Nanobody design against a Nocardia helix-turn-helix protein

The target is a helix-turn-helix DNA binding domain protein from Nocardia, and the sequence used here may be just one domain of it. The site is largely helical, with adjoining loops, and mixes hydrophobic and charged side chains.

Target sequence: MIYESSRSITSSLTPEWARRSISDEEPAWELSWRPEQRFTREQARDAMELTQILSDPHSGTEGHRRAEEIAEWLGISVADAAEALYRRKLERGQS

The binder is a nanobody (VHH) of 121 residues that starts as: EVQLVESGGGLVQPGRSLTLSCAASGFTDSIEFMTWYRQAPGKQRELVAFIVNLYTVYADSVKGRFTISRDNAKNSIYLQMNSLRPEDTALYYCAALARNPGRPFDYINYWGQGTQVTVSS

Predicted structure:
């Protein structure tokens, strides 16, 4: 499940989040797993959908197609996203 | 709890191929990522490849030569290593990153014992 408010986007499937930055003008949204980039709210919502697809074992071929579509229009690689998510989850298990 | 058993390591000549296997048992439905790592003597352990859902990711040093695959019926992953080079010599580890569905975002990384791959002329 994706949960969205005016300031945050979260998921029941992944610890990753998006939030509206207090200190930035525009684009104002940031992602937990790609801190060097800022996004519009629409981009952040789609990036969170991508992270949920990669964390959902039941997403199947439809999820795969959607993930590739999102990654292409955001200008990012699904492989790079998957690696970032992997490393972050690994760090949580170590803490 | 997840248990991992690697097999398929050995001594091979440069340019040859080898297939590693990793069989997972236990509560395998909780596994999110399955990963091959390797560690050469005197070096840090490095990621070789992982698989999550339908996606595979490779270290640059092995792209085009190594292929990770999964057989869901056997709860196993494989590493097909082609065009082996002396620098591929390492102890290869299988790892599985599993979530606890009863505890949000609580992850455990399980490790196999490793299987030695030696590439030598």
């Amino acid at each position: 499940m994706i949960y969205e408010s005016s300031r945050s986007i979260t998921s029941s499937l992944t610890p990753e989040w998006a939030r509206r930055s207090i200190s930035d003008e525009e684009p104002a949204w940031e992602l937990s797993w790609r801190p060097e980039q800022r996004f519009t709210r629409e981009q952040a919502r789609d990036a969170m959908e991508l992270t949920q697809i990669l964390s959902d074992p039941h997403s199947g071929t439809e999820g795969h197609r959607r993930a590739e579509e999102i990654a292409e229009w955001l200008g990012i690689s699904v492989a790079d996203a998957a690696e970032a998510l992997y490393r972050r989850k690994l760090e949580r298990g170590q803490s | 709890e997840v248990q991992l058993v690697e097999s398929g390591g050995g001594l091979v000549q440069p340019g040859r191929s080898l297939t590693l296997s990793c069989a997972a048992s236990g509560f395998t439905d909780s596994i999110e990522f399955m990963t091959w790592y390797r560690q050469a003597p005197g070096k840090q352990r490095e990621l070789v490849a992982f698989i999550v859902n339908l996606y595979t990711v490779y270290a640059d040093s092995v792209k085009g030569r190594f292929t990770i695959s999964r057989d869901n019926a056997k709860n196993s992953i494989y590493l097909q290593m082609n065009s082996l080079r002396p620098e591929d010599t390492a102890l290869y580890y299988c790892a599985a990153l599993a979530r606890n569905p009863g505890r949000p975002f609580d992850y455990i990384n399980y490790w196999g014992q490793g299987t030695q791959v030696t590439v030598s002329s």

All structures and outcomes here are computed predictions, and none has been confirmed by experiment. Numbering runs sequentially along each chain and follows no antibody scheme. Each variant is made from, and compared with, the best design so far, called the parent sequence.

In the starting binder, V57 in CDR2 rests against target A79, and N109 in CDR3 against target L90. What does V57Y/N109Q do?

Predicted binding is stronger, and both swaps enter the parent sequence. Y57 reaches target E83 as well as A79, while Q109 keeps the L90 contact and adds a hydrogen bond to target Y86. Binder Y55 loses its hydrogen bonds to target H64. Longer reach may help at either position, but this variant cannot divide the credit.

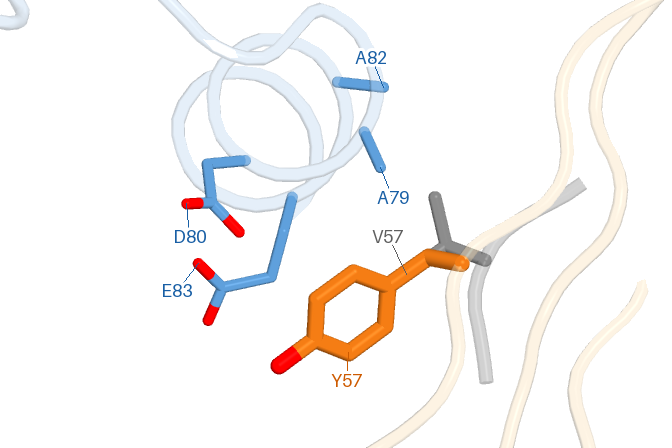
V57Y is shown beside target A79, D80, A82 and E83, with the old side chain gray, the new one orange and the target's residues blue. In every panel, a dashed line is a polar contact in that particular model; the text goes by what most predictions agree on, which may be fewer bonds.

Binder F33 in CDR1 lies against target Y86 and K89, and binder L97 in CDR3 against Y86 and L90. How does F33L/L97V fare?

It ranks far worse, and the parent sequence stays. The model cannot place this binder with confidence, so there are no new contacts to read. Shrinking both side chains plausibly removes too much cover from target Y86, though either swap could be responsible.

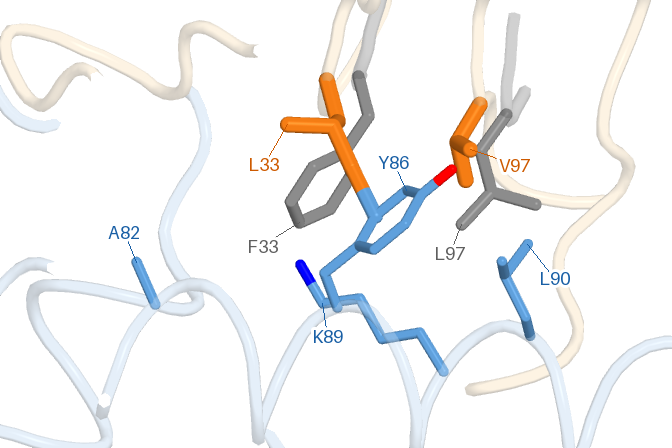
F33L and L97V are shown with target A82, Y86, K89 and L90.

Binder L97 touches target Y86 and L90, while Y107, also in CDR3, leans on target K89. What follows from L97I/Y107S?

This variant is much less likely to bind, by the model, and is dropped. I97 contacts target Y86, K89 and L90, but S107 hardly reaches K89. The cost may come from losing a ring against the lysine, from isoleucine's branching near the backbone, or from both.

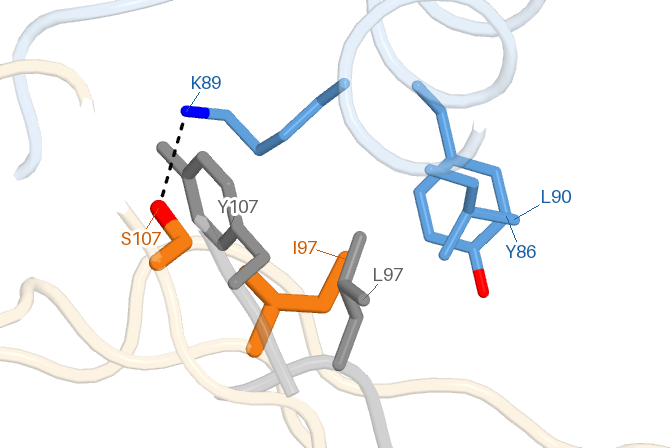
L97I and Y107S appear beside target Y86, K89 and L90.

Binder Y57 spans target A79 and E83. What happens when Y57V restores the original residue while Q109 stays?

Predicted binding is far weaker, so Y57 remains. Valine touches A79 but falls short of E83, and a regained hydrogen bond from binder Y55 to target H64 does not compensate. This isolates position 57 and suggests that the tyrosine's reach is important to the first variant's gain.

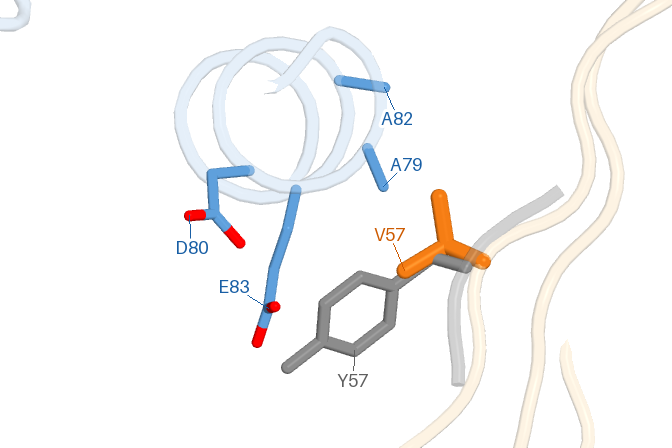
Y57V is drawn with target A79, D80, A82 and E83.

The ring of binder F33 sits against target Y86 and K89. What is the effect of adding a hydroxyl with F33Y?

The variant ranks better, and Y33 joins the parent sequence. Tyrosine preserves the ring's contacts and adds a hydrogen bond to target K89. The likely benefit is a polar partner for the lysine at no cost in packing.

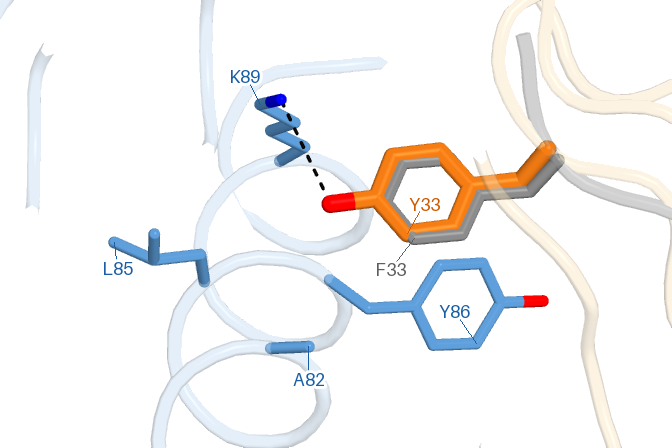
F33Y is shown near target A82, L85, Y86 and K89.

Binder Y33 now touches target Y86 and K89 and hydrogen bonds to the latter. How does Y33E compare?

By the model, it is far less likely to bind, and Y33 is kept. Glutamate forms a salt bridge with K89 and still touches Y86, but packing is lost between binder Y37 and target Y86, and between binder L97 and target L90. A charge pair apparently cannot replace a ring that helps hold this cluster together.

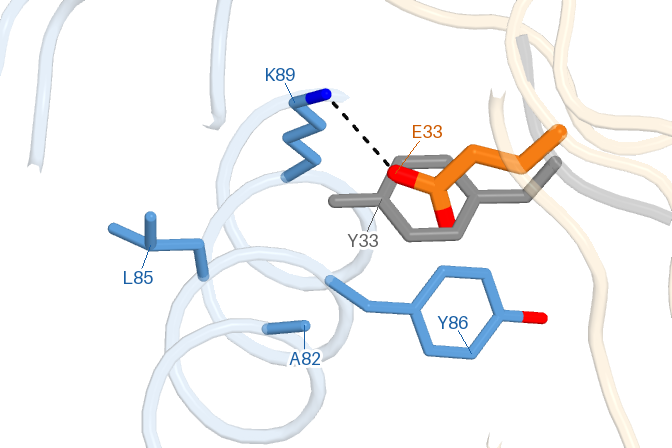
Y33E is shown near target A82, L85, Y86 and K89.

Binder Y55 in CDR2 nestles among target L54, H64 and V78, while binder Y33 hydrogen bonds to target K89. What does removing both hydroxyls with Y33F/Y55F do?

Predicted binding is about the same, and the parent sequence is unchanged. F33 loses the hydrogen bond, while F55 keeps its neighbours and adds target I53 and A67. Since tyrosine alone outranks phenylalanine at 33, a better hydrophobic fit at 55 may offset that loss, although Y55F is not tested separately.

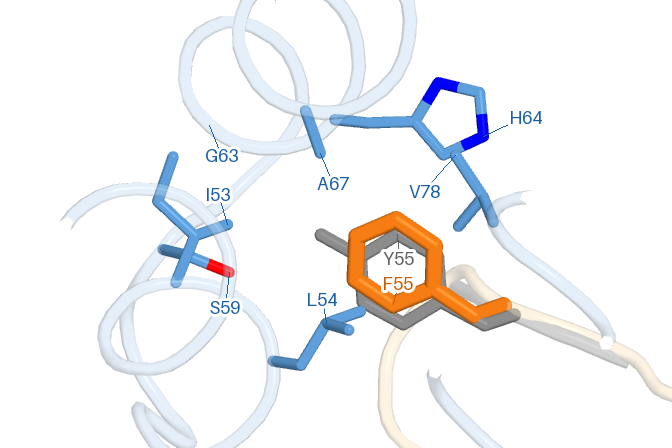
Y55F appears among target I53, L54, H64, A67 and V78.

Binder F50 in CDR2 covers target A82, E83 and Y86. What comes of F50K, which puts a positive charge there?

It ranks far worse and is set aside. The binder adopts a different pose, in which K50 forms salt bridges with target D80 and E83. The phenyl ring probably supports the original arrangement in a way that a flexible, charged chain cannot.

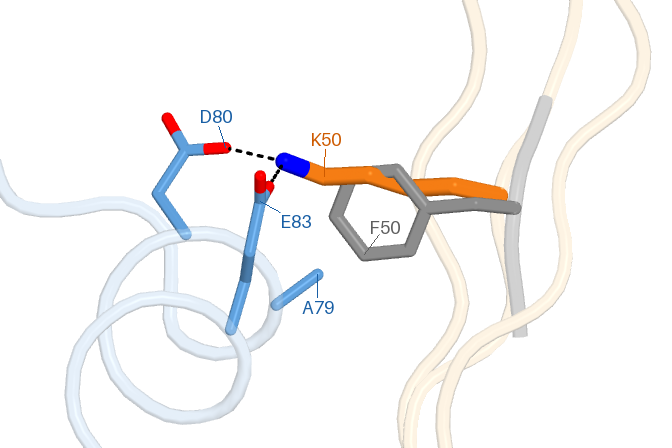
F50K is shown with target A79, D80 and E83, with the old binder laid onto the new pose.

Binder L97 fits against target Y86 and L90. How does an aromatic side chain, L97F, perform here?

Predicted binding is much weaker, so leucine stays. No reliable arrangement of the complex emerges. A rigid ring may be too bulky for this space, but there are no contacts to confirm that.

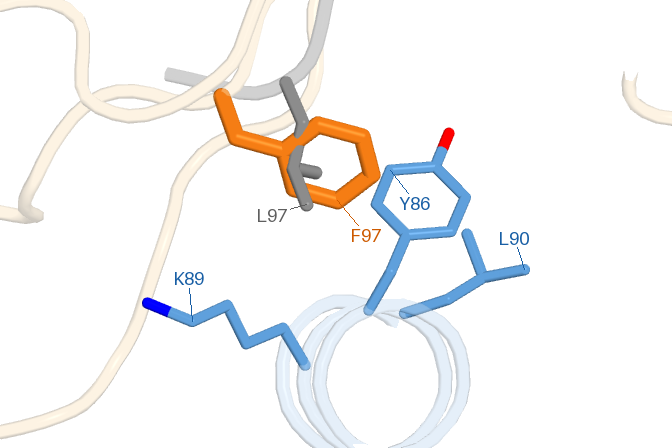
L97F is drawn beside target Y86, K89 and L90.

What about L97W, which replaces the same leucine next to target Y86 and L90 with tryptophan?

This variant is also far less likely to bind, by the model, and is discarded. Its placement on the target is again uncertain. The two aromatic swaps suggest that leucine's shape matters beyond its hydrophobicity, which also fits the paired variants containing valine and isoleucine.

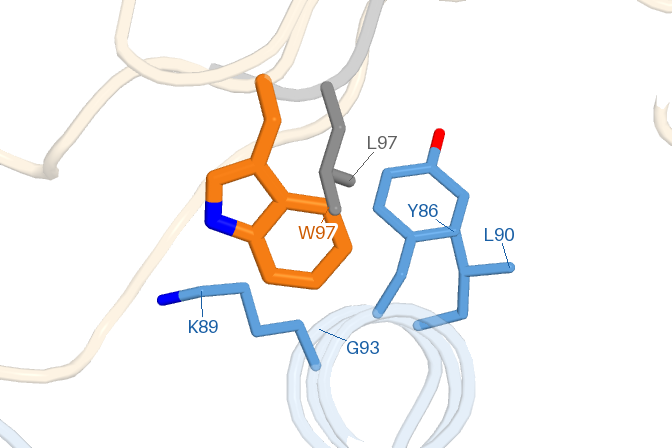
L97W is drawn beside target Y86, K89, L90 and G93.

Binder N53 in CDR2 hydrogen bonds to the backbone of target D56 and S59 and to the S59 side chain, while binder Y57 lies over target A79 and E83. Where does N53L/Y57L land?

It ranks far below the parent sequence, and neither swap is kept. L53 touches target L54 and P57, but its side chain cannot form hydrogen bonds. L57 still meets A79 and E83, and binder Y33 loses its bond to target K89. Losing the polar hold on the target loop is a plausible cause, as is losing the ring at 57.

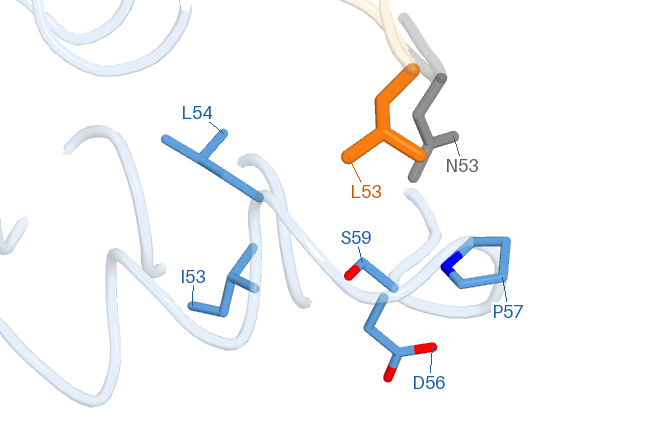
N53L is shown with target I53, L54, D56, P57 and S59.

Binder Y33 engages target Y86 and K89, whereas R99 in CDR3 only grazes target P57. What does Y33V/R99I yield?

Predicted binding is far weaker, and the parent sequence stands. V33 touches Y86 but not K89, and I99 has no consistent partner. Binder Y37 and L97 lose the same packing as with Y33E, which points toward the missing ring, though R99I may contribute.

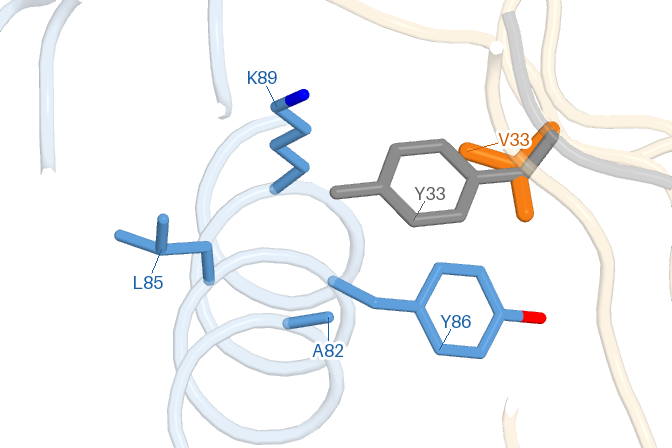
Y33V appears with target A82, L85, Y86 and K89.

Binder F50 contacts target A82, E83 and Y86, and T56 in CDR2 just brushes target A79. How does F50W/T56L turn out?

The model makes it much less likely to bind, so it is not carried forward. W50 meets the same target residues, and L56 makes no lasting contact. However, binder T35 and Y37 lose their packing against target Y86, and binder N53 loses its bond to the target D56 backbone. The larger ring may displace its neighbours, but the swaps are not separated here.

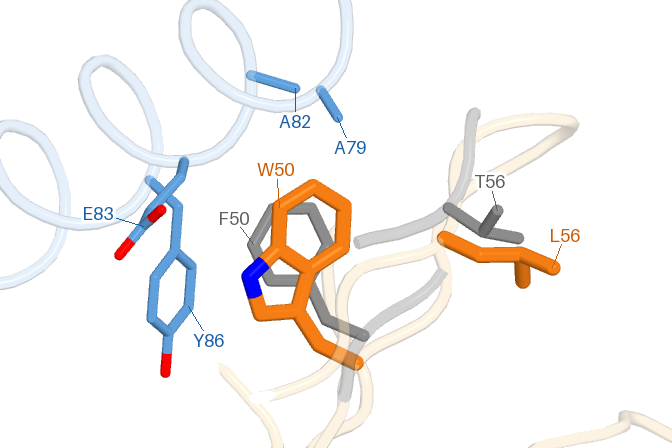
F50W and T56L are shown with target A79, A82, E83 and Y86.

Binder Y57 rests on target A79 and E83. What happens when Y57F takes away its hydroxyl?

The ranking hardly moves, and Y57 stays. Phenylalanine keeps the same contacts. Set beside the large loss with valine, this suggests that the ring does the work and the hydroxyl is dispensable.

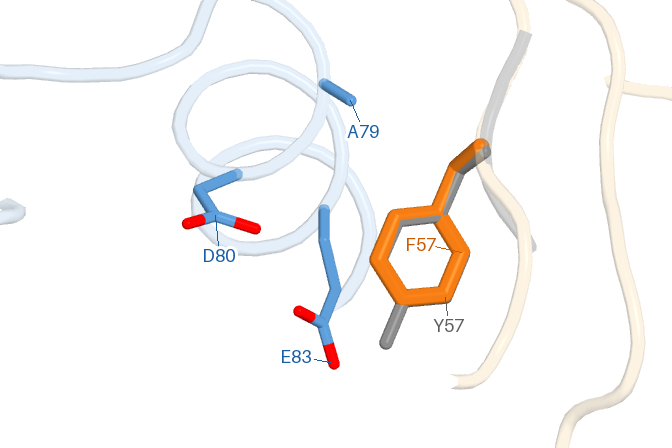
Y57F is drawn with target A79, D80 and E83.

Binder T56 has only glancing contact with target A79. What does the larger side chain of T56Y bring?

The variant is about as likely to bind as before, by the model, and is not adopted. Tyrosine also just skims A79, probably because this position faces mostly away from the target.

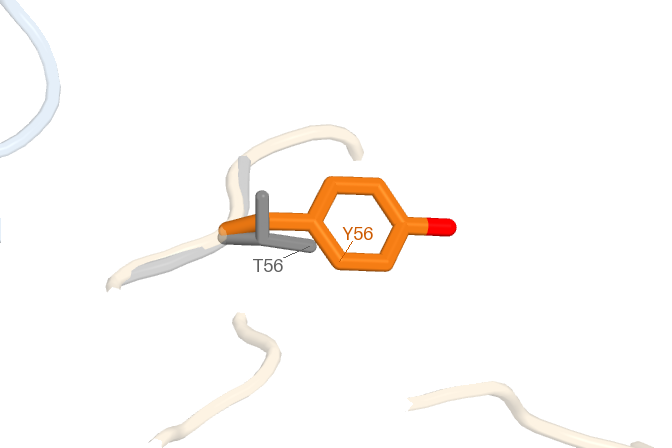
T56Y is shown with no target residue close enough to be drawn.

Binder D106 in CDR3 lightly brushes target R92 and G93. What is the result of D106G?

Predicted binding is essentially unchanged, and D106 remains. Glycine has no persistent contact with the target. Despite the nearby arginine, the aspartate's charge seems to contribute little.

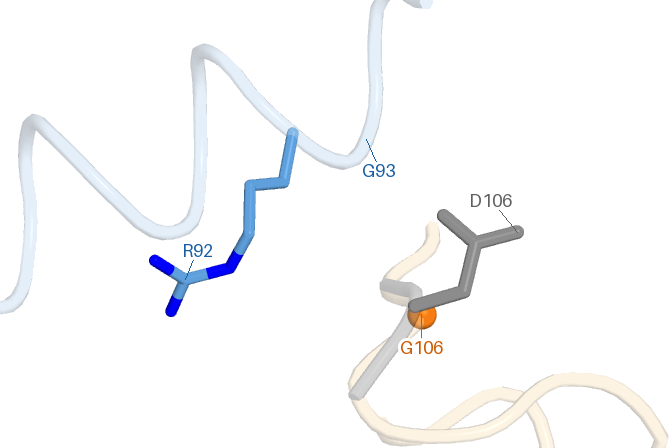
D106G appears beside target R92 and G93.

Binder V52 in CDR2 makes no consistent contact with the target. How does V52Y fare?

It is more likely to bind, by the model, and Y52 enters the parent sequence. The tyrosine lies against target L54 and P57 and hydrogen bonds to the backbone of that leucine. Binder E32 also gains contact with P57. The longer side chain appears to bridge a gap that valine leaves open.

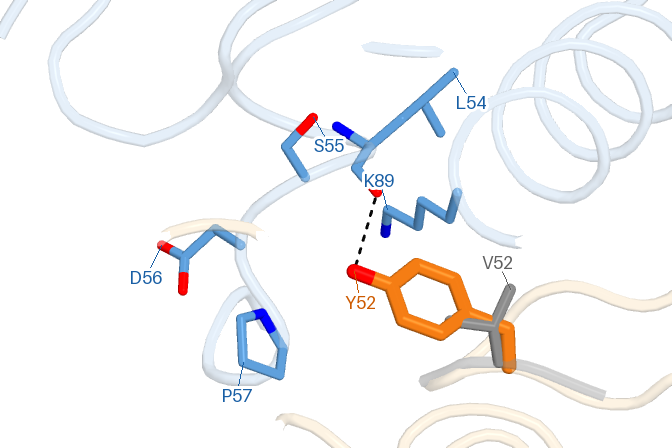
V52Y is shown with target L54, S55, D56, P57 and K89.

Binder E32 in CDR1 touches target P57 and forms a salt bridge with target K89, while binder Q109 hydrogen bonds to target Y86 and touches L90. What does E32V/Q109V do?

It ranks worse, and both polar residues are retained. V32 loses the salt bridge and scarcely reaches P57, and V109 keeps the L90 contact without the bond to Y86. Either lost interaction could explain the decline, which occurs despite a new bond from binder Y52 to the target D56 backbone.

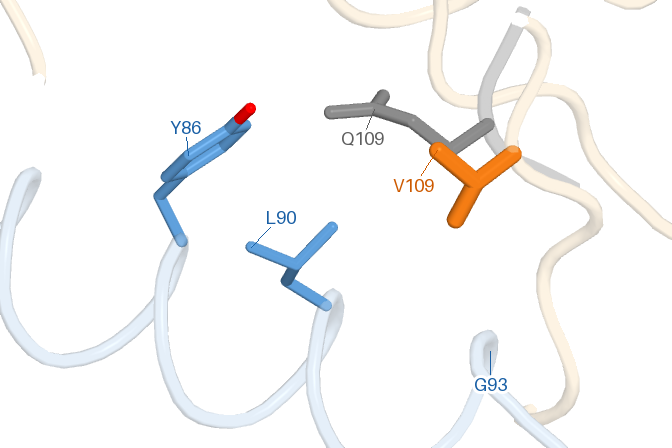
Q109V is drawn with target Y86, L90 and G93.

In this parent sequence, binder D106 sits at the fringe of target R92, G93 and Q94. What follows from the neutral amide of D106Q?

It ranks about the same, so the swap is not kept. Q106 makes only faint contact with R92. As with glycine, the position seems too peripheral for its side chain to matter much.

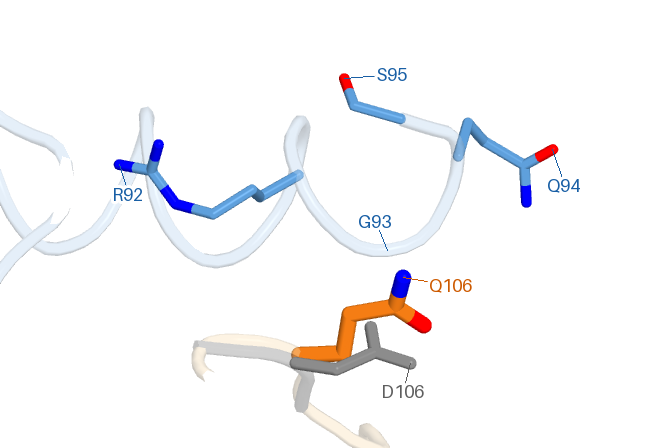
D106Q appears with target R92, G93, Q94 and S95.

The best design overall carries F33Y/V52Y/V57Y/N109Q. It ranks far better than the starting binder, and its interface is predicted with confidence.

Final sequence: EVQLVESGGGLVQPGRSLTLSCAASGFTDSIEYMTWYRQAPGKQRELVAFIYNLYTYYADSVKGRFTISRDNAKNSIYLQMNSLRPEDTALYYCAALARNPGRPFDYIQYWGQGTQVTVSS

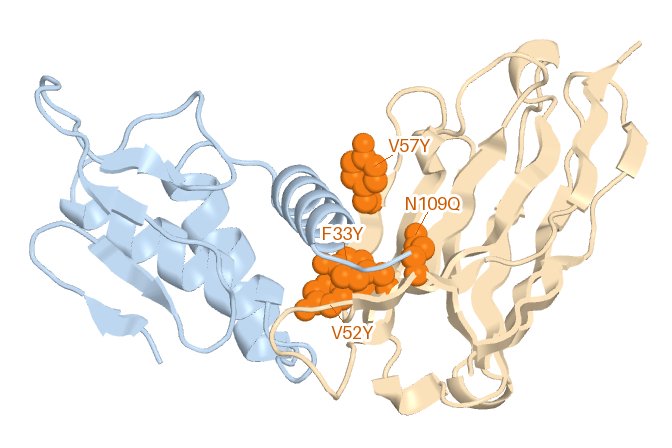
The whole final complex is shown with the target pale blue, the binder pale orange and the side chains that differ from the start as orange spheres.

The predictions favor a binder that closely surrounds target Y86 and its helical neighbours K89 and L90. That means a ring at binder position 33, preferably tyrosine, with phenylalanine at 50 and leucine at 97. Binder T35, Y37 and Q109 supply hydrogen bonds to Y86 and L47 lies against it, while E32 and Y107 meet K89, though none of these is varied alone.

In CDR2, the predictions favor tyrosine or phenylalanine at 57 to span target A79 and E83, and tyrosine at 52 to reach target L54 and P57. Evidence from paired swaps also supports keeping binder N53 for its hydrogen bonds to the target loop, and suggests that either tyrosine or phenylalanine can serve at 55. Binder positions 56 and 106 tolerate the single swaps tried but gain nothing from them.

By the model, the changes to avoid are trading the rings at 33 or 50 for charges, even when salt bridges form, placing an aromatic residue at 97, and shrinking 57 to valine. Tryptophan at 50 and hydrophobic replacements for the polar contacts at 32, 53 and 109 are also suspect, although each appears only alongside another swap.